A glutamate set among hydrophobic neighbors is the most distinctive feature of the site studied here, on the ATP synthase epsilon chain from *Prochlorococcus marinus*. The binder was an 83-residue helical miniprotein, mutated in successive trials, each starting from the best design so far, called the template. Structures and outcomes alike, whether gains, losses or neutral effects, were computed, not measured.

Target sequence: MSLTLRVLAPDQSVFDGTAEEVILPSTTGLIGILPGHISLVTALDIGVMRVRTNGAWNSIALMGGFAEVEADDVTVLVNGAELGDSIDATTAEAELEQAKAKVSQMEGQEPSTEKIKAQQTFNRARARVQATK

Starting binder sequence: MEREYRRIVREFRAVAFEAGRIYSRVPSAQRLFRPVIELLVDLVEEFDGLSPAARRRFLRRVRRRLRSYKRRLRRIRRRARRQ

Folding the sequences together gives this model.
């Protein structure tokens, strides 16, 4: 038995096929989906989704979004997605370093739009690095 | 209320799926996709915390936006067929 999985970002279908298992970065924690899973709708964090096909795991960095599971059909709608294999790890690590420094510079500041954006940039960079591993 | 919530999610999913299918022919469909995602995230995150009356008002606003997005998608699909 298998799942049908579709991962859609604004500019492309990132994945469209069958999967043995899907692990979603839900705002409530990681959720594992196997065939026969009950219906589910959840918001997704900026994080890493994992997909098992033909016994092998692959990672997809997700920039936040939503997922629906119904009748072994998993649909993931996200603000952005990158296959882990397509991410240059060296570049991603450098971007994470820069984002971390920016967040550190704002430590102790009052809440602001700039501070929120810096945190989001850090979260995105972290997810991209995690997806390369 | 639960049944209507699930129906709205399915309709938004359908809009996003159709936009993705025509991206190669009509790049402007990309503009439709992102607002749909943002609205769905808001719906999922806020709905459970609302009172019954507030849920009804929220769903009315979401449904109105959904109709607007469906109209835009139909226009985009017509352009794709003509190209």
């Amino acid at each position: 038995m298998s799942l049908t999985l579709r991962v859609l970002a604004p500019d492309q279908s990132v994945f469209d096929g069958t999967a043995e298992e899907v692990i979603l970065p839900s705002t409530t924690g990681l959720i594992g989906i196997l065939p026969g899973h009950i219906s589910l709708v959840t918001a997704l964090d900026i994080g890493v989704m994992r997909v098992r096909t033909n016994g092998a795991w692959n990672s997809i960095a997700l920039m936040g979004g939503f997922a629906e599971v119904e009748a072994d059909d998993v649909t993931v709608l996200v603000n952005g997605a990158e296959l882990g294999d397509s991410i240059d790890a060296t570049t991603a690590e450098a971007e994470l370093e820069q984002a971390k420094a920016k967040v550190s510079q704002m430590e102790g500041q009052e809440p602001s739009t700039e501070k929120i954006k810096a945190q989001q940039t850090f979260n995105r960079a972290r997810a991209r690095v995690q997806a390369t591993k | 209320m639960e049944r209507e919530y699930r129906r709205i999610v399915r309709e938004f999913r359908a809009v996003a799926f159709e936009a993705g299918r025509i991206y190669s022919r009509v790049p402007s469909a990309q503009r439709l996709f992102r607002p749909v995602i943002e609205l769905l995230v808001d719906l999922v995150e806020e709905f459970d915390g609302l009172s019954p009356a507030a849920r009804r008002r929220f769903l009315r606003r979401v449904r109105r936006r959904l109709r607007s997005y469906k109209r835009r998608l139909r226009r985009i699909r017509r352009r794709a067929r003509r190209q």

The glutamate is E68 of the target. It lies on a strand, as do the target's F66, T75, L77 and L8, while the target's P10, G65 and N79 lie in loops nearby. A second acid, E70, and a base, R6, add further charge to this face of the target. The starting binder, rich in arginine, had no reliably predicted placement on the target, so its contacts could not be read.

Trial 1 combined F17->I + G20->H, both on the binder's first helix. What the original F17 and G20 touched was unknown, for want of a dependable model. The double mutant outperformed the starting design in silico by a wide margin and became the template. In its model, binder I17 made light contact with target R6, L8, T75 and L77, while H20 lay against L8, Q12 and S13 and its side chain hydrogen-bonded to the backbone of A9. A histidine can offer both an aromatic surface and a polar group, which probably suited this mixed patch, though the two mutations were not separated.

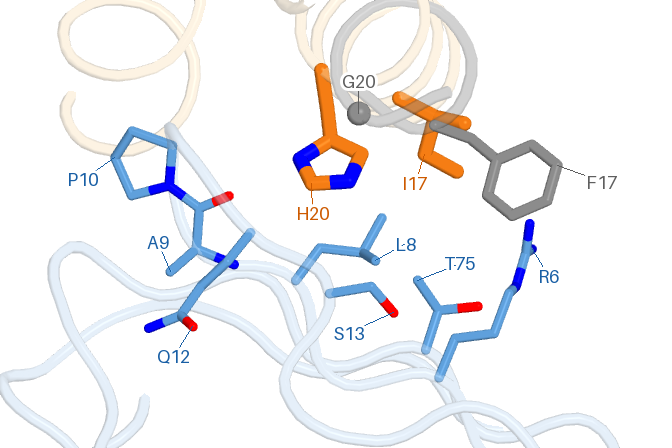
Binder mutations F17->I and G20->H (new side chains orange, old ones gray) near target residues R6, L8, A9, Q12, S13 and T75 (blue). Dashes in these pictures mark polar contacts in a single prediction; the description keeps to bonds found in a majority of the models.

Trial 2 tested R13->Y + V41->A. Binder R13, on helix 1, formed a salt bridge with target E68 and rested on T75, although it also sat near the like-charged R6 of the target. Binder V41, on helix 2, covered target G65. A large loss in affinity was predicted, and the template was kept. The variant's placement was no longer reliable, so no new contacts could be assigned. Tyrosine carries no positive charge to pair with E68, a likely part of the problem, but the smaller alanine at position 41 may have contributed.

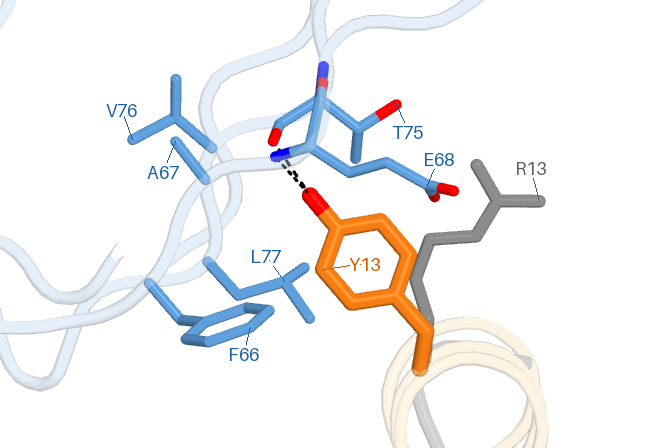
Binder mutation R13->Y near target residues F66, E68, T75 and L77.

Trial 3 paired Y23->A with R34->L. Y23, on the binder's helix 1, leaned on target D11; R34, on helix 2, lay against target P10 and hydrogen-bonded through its side chain to the backbone of N79. The pair was expected to enhance affinity, a clear gain, and both mutations entered the template. A23 had no lasting contact with the target, whereas L34 lay against both P10 and N79. Elsewhere, H20 gained a hydrogen bond to the backbone of Q12, Q30 gained one to the backbone of P10, and R13 moved away from the target's R6 while staying on E68. Leucine's nonpolar side chain probably matched the proline well, but the contribution of Y23->A remained unknown.

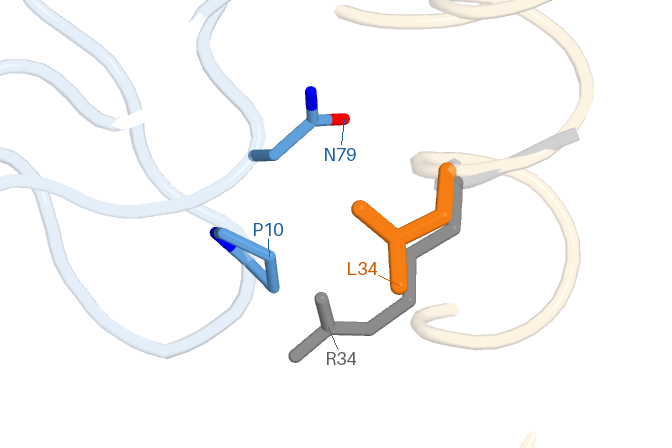
Binder mutation R34->L beside target residues P10 and N79.

Trial 4 introduced R6->K + F33->K + V41->A. Binder R6 lightly touched target S39, L40 and V41; F33, on helix 2, was buried against target L8, A9, P10 and L77; and binder V41 again covered G65. The triple mutant was expected to reduce affinity severely, and the template was unchanged. Its position on the target could not be predicted with confidence. A charged lysine is a poor replacement for an aromatic ring in a largely nonpolar pocket, which may explain much of the loss, though V41->A had also been present in the failed trial 2.

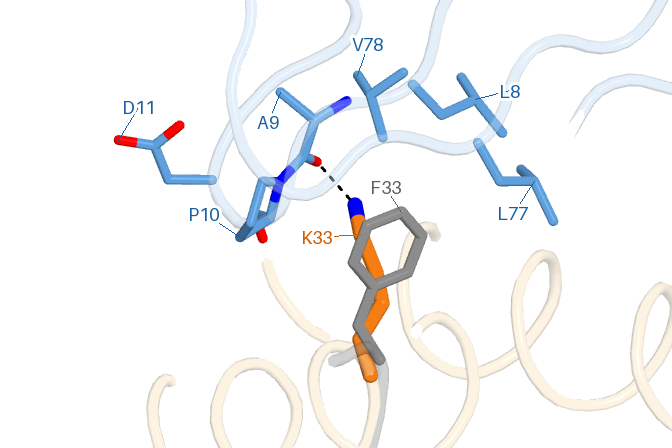
Binder mutation F33->K near target residues L8, A9, P10 and L77.

Trial 5 changed H20->F + I37->V. H20 contacted target L8, Q12 and S13 and hydrogen-bonded to the backbones of A9 and Q12, while I37, on helix 2, sat against target L77 and V78. No meaningful change in affinity was predicted, and the template stayed as it was. F20 still lay against L8, Q12 and S13 but without the hydrogen bonds; V37 retained L77 and let go of V78; and Q30 lost its hydrogen bond to the backbone of P10. The aromatic surface of phenylalanine may have made up for the missing polar contacts.

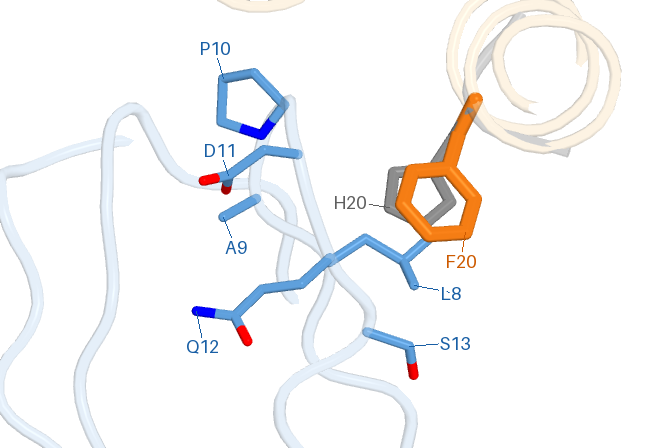
Binder mutation H20->F near target residues L8, A9, Q12 and S13.

Trial 6 brought together R6->F + V9->K + R10->K, all on helix 1. Binder R6 lightly touched target S39, L40 and V41, V9 lay against target F66, and R10 just reached E68. In silico the variant underperformed the template by a wide margin and was not adopted. F6 held no stable contact, K9 left F66 for target V41, and K10 formed a salt bridge with E70. In addition, H20 and Q30 lost hydrogen bonds to the backbones of Q12 and P10. Giving up the nonpolar match between V9 and F66 was a plausible cost, one that the new salt bridge did not offset.

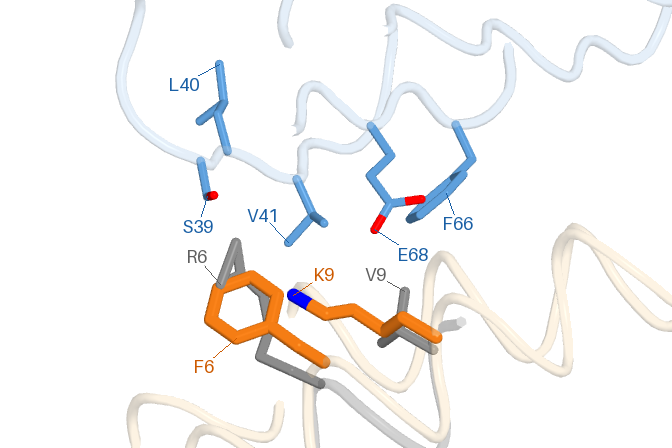
Binder mutations R6->F and V9->K near target residues S39, L40, V41, F66 and E68.

Trial 7 comprised I17->A + V44->I + E45->F. Binder I17 lightly touched target R6, L8, T75 and L77. On helix 2, V44 lay against target V41, T42 and F66, and E45 against target A43. A large predicted loss followed, and the template was retained. A17 kept only a slight contact with L8, I44 lost target V41 but held T42 and F66, and F45 covered T27 as well as A43. The smaller alanine left less nonpolar surface at position 17, but the contacts did not fully account for so large a loss.

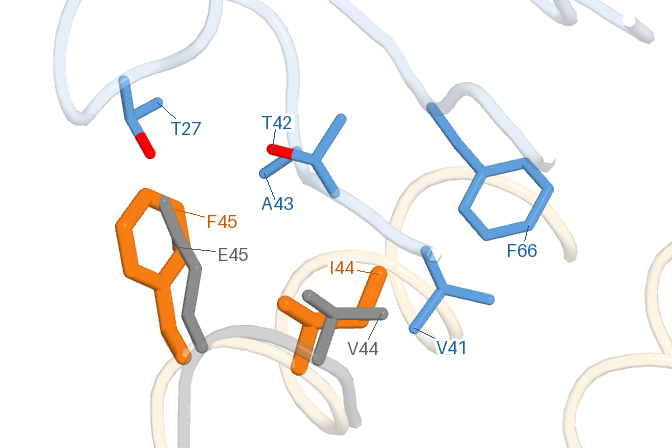
Binder mutations V44->I and E45->F near target residues T27, V41, T42, A43 and F66.

Trial 8 examined R13->S + L40->Y. Binder R13 held its salt bridge with target E68 and rested on E68 and T75; binder L40, on helix 2, lay against target F66. Affinity was expected to fall sharply, so neither mutation was carried forward. No dependable placement remained from which to read new contacts. Serine is short and uncharged and could not have replaced the salt bridge, while the effect of the bulkier tyrosine could not be told apart from it.

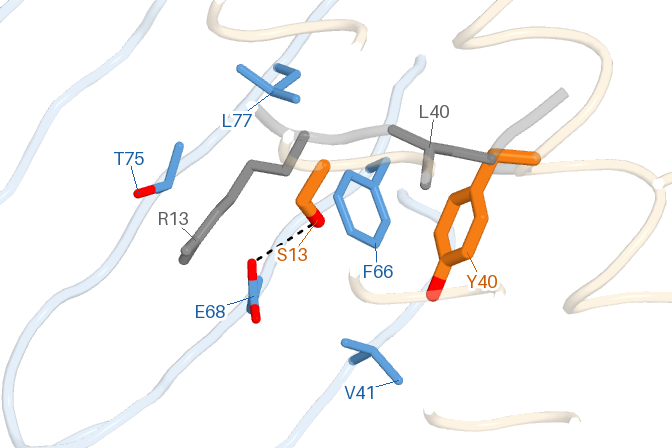
Binder mutations R13->S and L40->Y near target residues V41, F66, E68, T75 and L77.

Trial 9 joined Y5->F + R13->F + I37->V. Y5, on helix 1, grazed target V41; R13 bridged to E68 and rested on T75; I37 sat against L77 and V78. The combination underperformed the template in silico, a clear loss, and was set aside. F5 lost its contact, V37 kept L77 only, and F13 spread over F66, A67, E68, T75 and L77. H20 also exchanged its contact with S13 for a hydrogen bond and lost the one to the backbone of Q12. Although F13 covered more of the target, it left the charge of E68 without its partner, a likely reason for the loss.

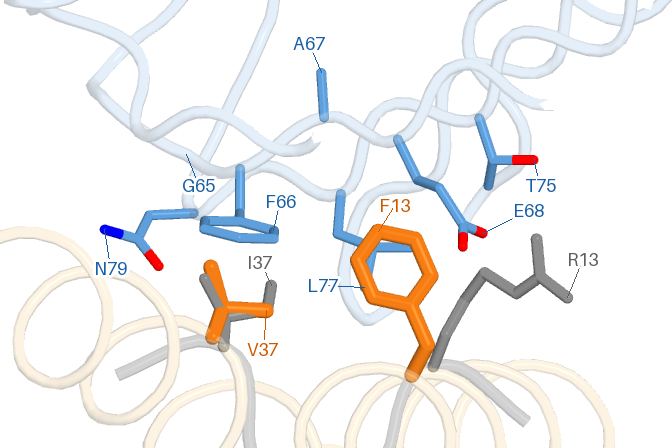
Binder mutations R13->F and I37->V near target residues F66, A67, E68, T75 and L77.

Trial 10 tried R13->H + H20->S. R13 provided the salt bridge to target E68, and H20 the contacts with L8, Q12 and S13 along with hydrogen bonds to the backbones of A9 and Q12. The predicted loss was large, and the template did not change. The variant's pose was too uncertain for its contacts to be described. Serine has far less surface than histidine, and histidine is a weaker base than arginine, so either mutation could have been responsible.

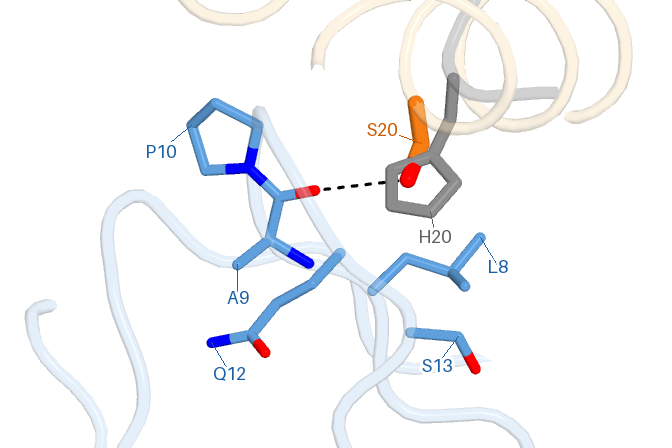
Binder mutation H20->S near target residues L8, A9, Q12 and S13.

Trial 11 mutated I17->D + L34->Y. Binder I17 made light contact with target R6, L8, T75 and L77, and L34 lay against P10 and N79. The pair was expected to reduce affinity, a clear loss, and was not kept. D17 gained a salt bridge with the target's R6, and Y34 still lay against P10 and N79. Binder R13, however, again came close to the target's R6, and H20 and Q30 lost hydrogen bonds to the backbones of Q12 and P10. Placing a charge near L8 and L77 may have cost more than the new salt bridge returned.

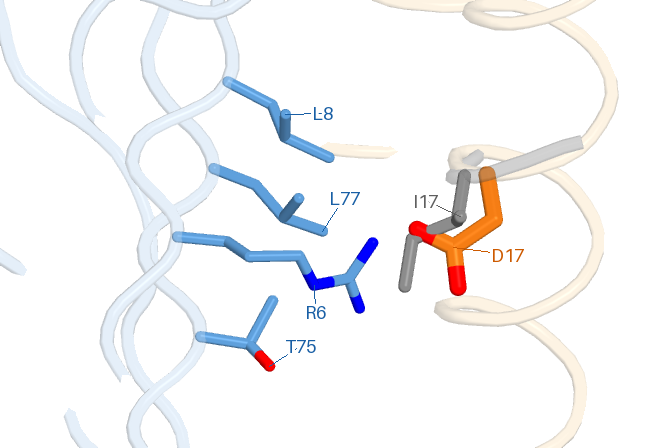
Binder mutation I17->D near target residues R6, L8, T75 and L77.

Trial 12 carried R13->N + F33->Y + L40->M. R13 paired with target E68; F33 lay against L8, A9, P10 and L77; and L40 covered F66. The predicted outcome was a clear loss, and the template stood. N13 managed a hydrogen bond to E68, Y33 kept its neighbors and added hydrogen bonds to the backbones of L8 and V78, and M40 still lay against F66. Neutral asparagine cannot form a salt bridge, which probably weakened the hold on E68.

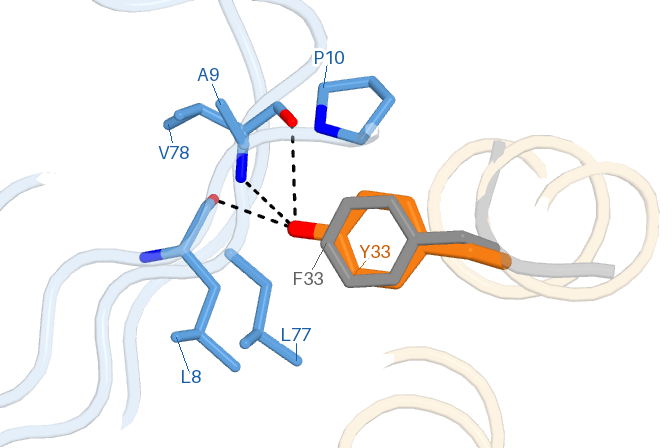
Binder mutation F33->Y near target residues L8, A9, P10, L77 and V78.

Trial 13 placed R10->K + Q30->W + L34->A in the template. Binder R10 just reached target E68, Q30 rested on P10 and hydrogen-bonded to its backbone, and L34 lay against P10 and N79. Affinity was expected to drop clearly, and the mutations were dropped too. K10 formed a salt bridge with E70, W30 covered P10 and D11 without the hydrogen bond, and A34 had only a faint contact with N79. The loss of nonpolar surface at position 34 was a plausible contributor.

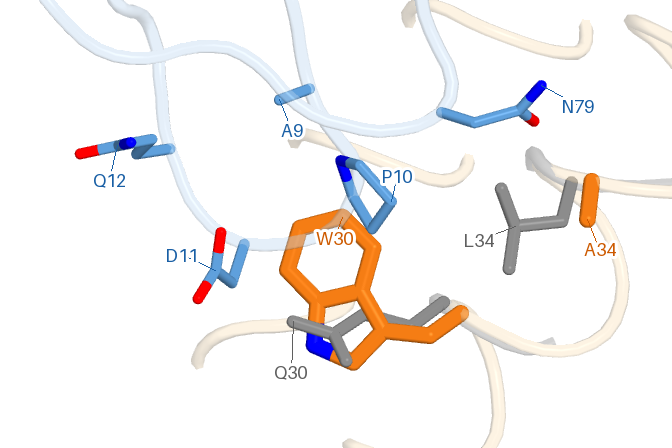
Binder mutations Q30->W and L34->A near target residues P10, D11 and N79.

Trial 14 tested L40->Y + E45->R, both on helix 2. Binder L40 lay against target F66 and E45 against A43. The result was a large predicted loss, with the template again retained. The variant had no trustworthy placement. Tyrosine is larger and more polar than leucine and may have fitted poorly at position 40, but the charge reversal at position 45 could also have mattered.

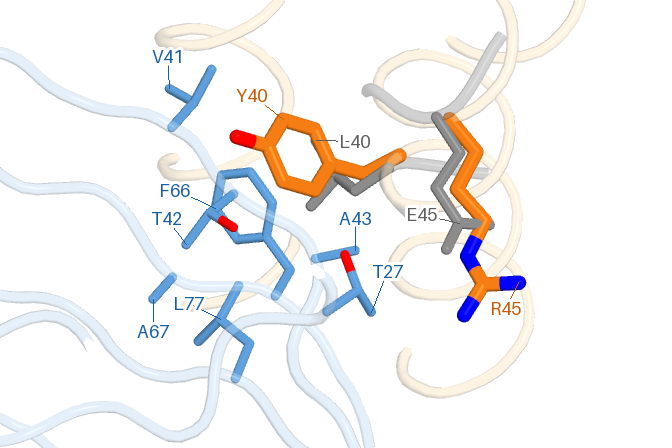
Binder mutations L40->Y and E45->R, laid onto the earlier design's pose, near target residues T27, V41, T42, A43 and F66.

Trial 15 assembled H20->Y + F33->Y + E45->D. H20 held target L8, Q12 and S13 and the backbones of A9 and Q12; F33 lay against L8, A9, P10 and L77; E45 rested on A43. The variant clearly underperformed in silico and was not adopted. Y20 kept the same neighbors but hydrogen-bonded to the backbone of S13 instead. Y33 hydrogen-bonded to the backbones of L8 and V78 while lying against only A9 and P10, and D45 touched T27 and A43 lightly. The added polarity at position 33, with less nonpolar contact, may have been unfavorable.

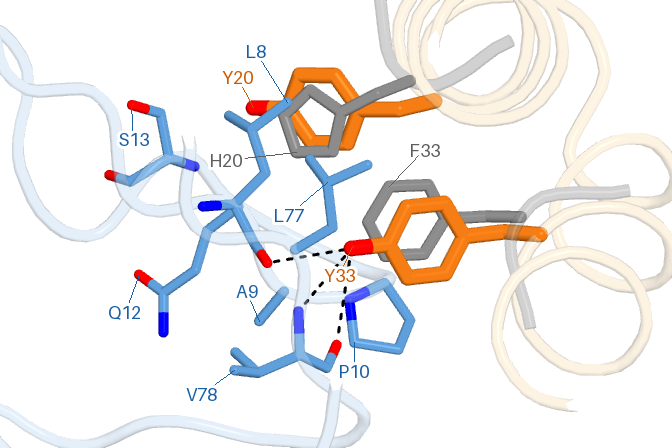
Binder mutations H20->Y and F33->Y near target residues L8, A9, P10, Q12, S13, L77 and V78.

Trial 16 united R13->K + Q30->G + I37->V. R13 made the salt bridge with target E68 and rested on T75, Q30 touched P10 and hydrogen-bonded to its backbone, and I37 sat against L77 and V78. The triple mutant outperformed the template in silico, a clear gain, and all three mutations were carried forward. K13 preserved the salt bridge and lay against F66 as well as E68 and T75; G30 had no stable contact; V37 kept L77. Lysine retained the positive charge that E68 appears to favor, although the gain could not be assigned to any one mutation.

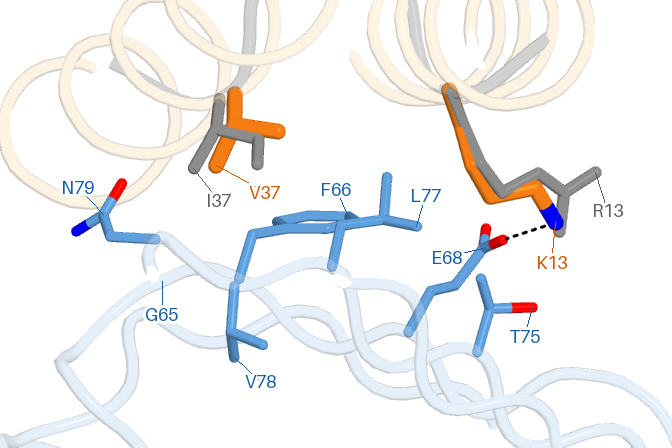
Binder mutations R13->K and I37->V near target residues F66, E68, T75, L77 and V78.

Trial 17 altered helix 2 with L34->M + L40->F + V44->Q. Binder L34 lay against target P10 and N79, L40 against F66, and V44 against V41, T42 and F66. A severe loss was predicted, and the template was left alone. M34 kept N79 but not P10, F40 reached target V41 as well as F66, and Q44 only brushed V41, T42 and A43. On helix 1, binder V9 shifted from F66 to V41, and H20 lost its hydrogen bond to the backbone of Q12. Polar glutamine was probably a poor match for the nonpolar surface that V44 had covered.

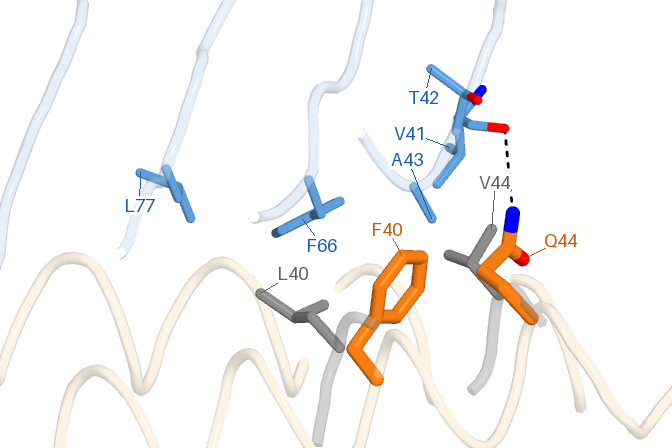
Binder mutations L40->F and V44->Q near target residues V41, T42, A43 and F66.

Trial 18 applied E4->Q + R7->A on helix 1 and R74->A on helix 3. None of the three original residues had a stable contact with the target. Predicted affinity was essentially unchanged, and the template remained in place. The new side chains made no stable contact either, consistent with positions that lie away from the interface.

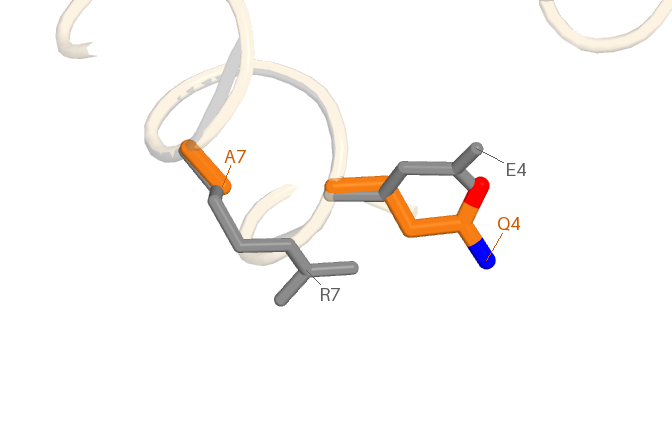
Binder mutations E4->Q and R7->A, with no target residue close enough to be drawn.

The best design overall was therefore the one from trial 16, carrying F17->I, G20->H, Y23->A, R34->L, R13->K, Q30->G and I37->V. It was predicted to be far better than the starting design, with a confidently modelled interface.

Final binder sequence: MEREYRRIVREFKAVAIEAHRIASRVPSAGRLFLPVVELLVDLVEEFDGLSPAARRRFLRRVRRRLRSYKRRLRRIRRRARRQ

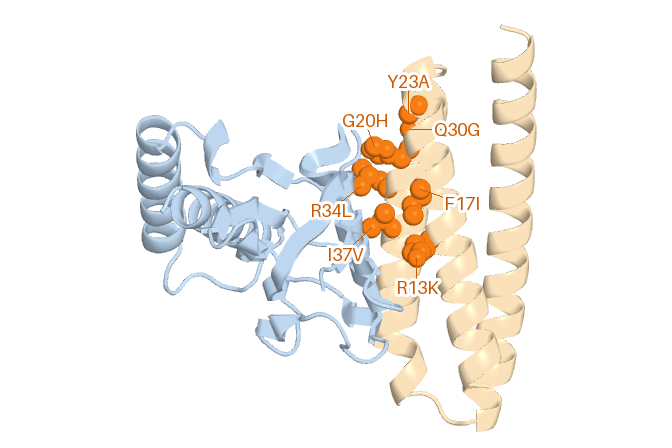
The whole final complex, with the target in pale blue, the binder in pale orange and the side chains that differ from the start as orange spheres.

Taken together, the predictions favor a binder that answers E68 with a positive charge and covers the surrounding surface with well-sized nonpolar side chains. At binder position 13, arginine and lysine both formed the salt bridge, while every variant with tyrosine, serine, phenylalanine, histidine or asparagine lost ground, always alongside other mutations. At position 20, histidine was favored; phenylalanine appeared tolerable, whereas serine and tyrosine occurred only in losing combinations.

On helix 2, the predictions favor phenylalanine at position 33, facing L8, A9, P10 and L77, and leucine at 34, beside P10 and N79. They also favor leucine at 40 against F66, and valine at 41 and 44. Position 37 seemed to accept isoleucine or valine against L77. On helix 1, isoleucine at 17 and valine at 9 are the safer choices. Glutamate at 45 is best left alone, since phenylalanine, arginine and aspartate all appeared in losing sets.

The choices to avoid are a neutral residue opposite E68, lysine at position 33 or 9, and tyrosine at position 40. New salt bridges to R6 or E70 did not rescue the variants that formed them, nor did extra contact area guarantee a predicted gain. Because nearly every trial mixed mutations, these are preferences for whole combinations more than proven effects of single residues.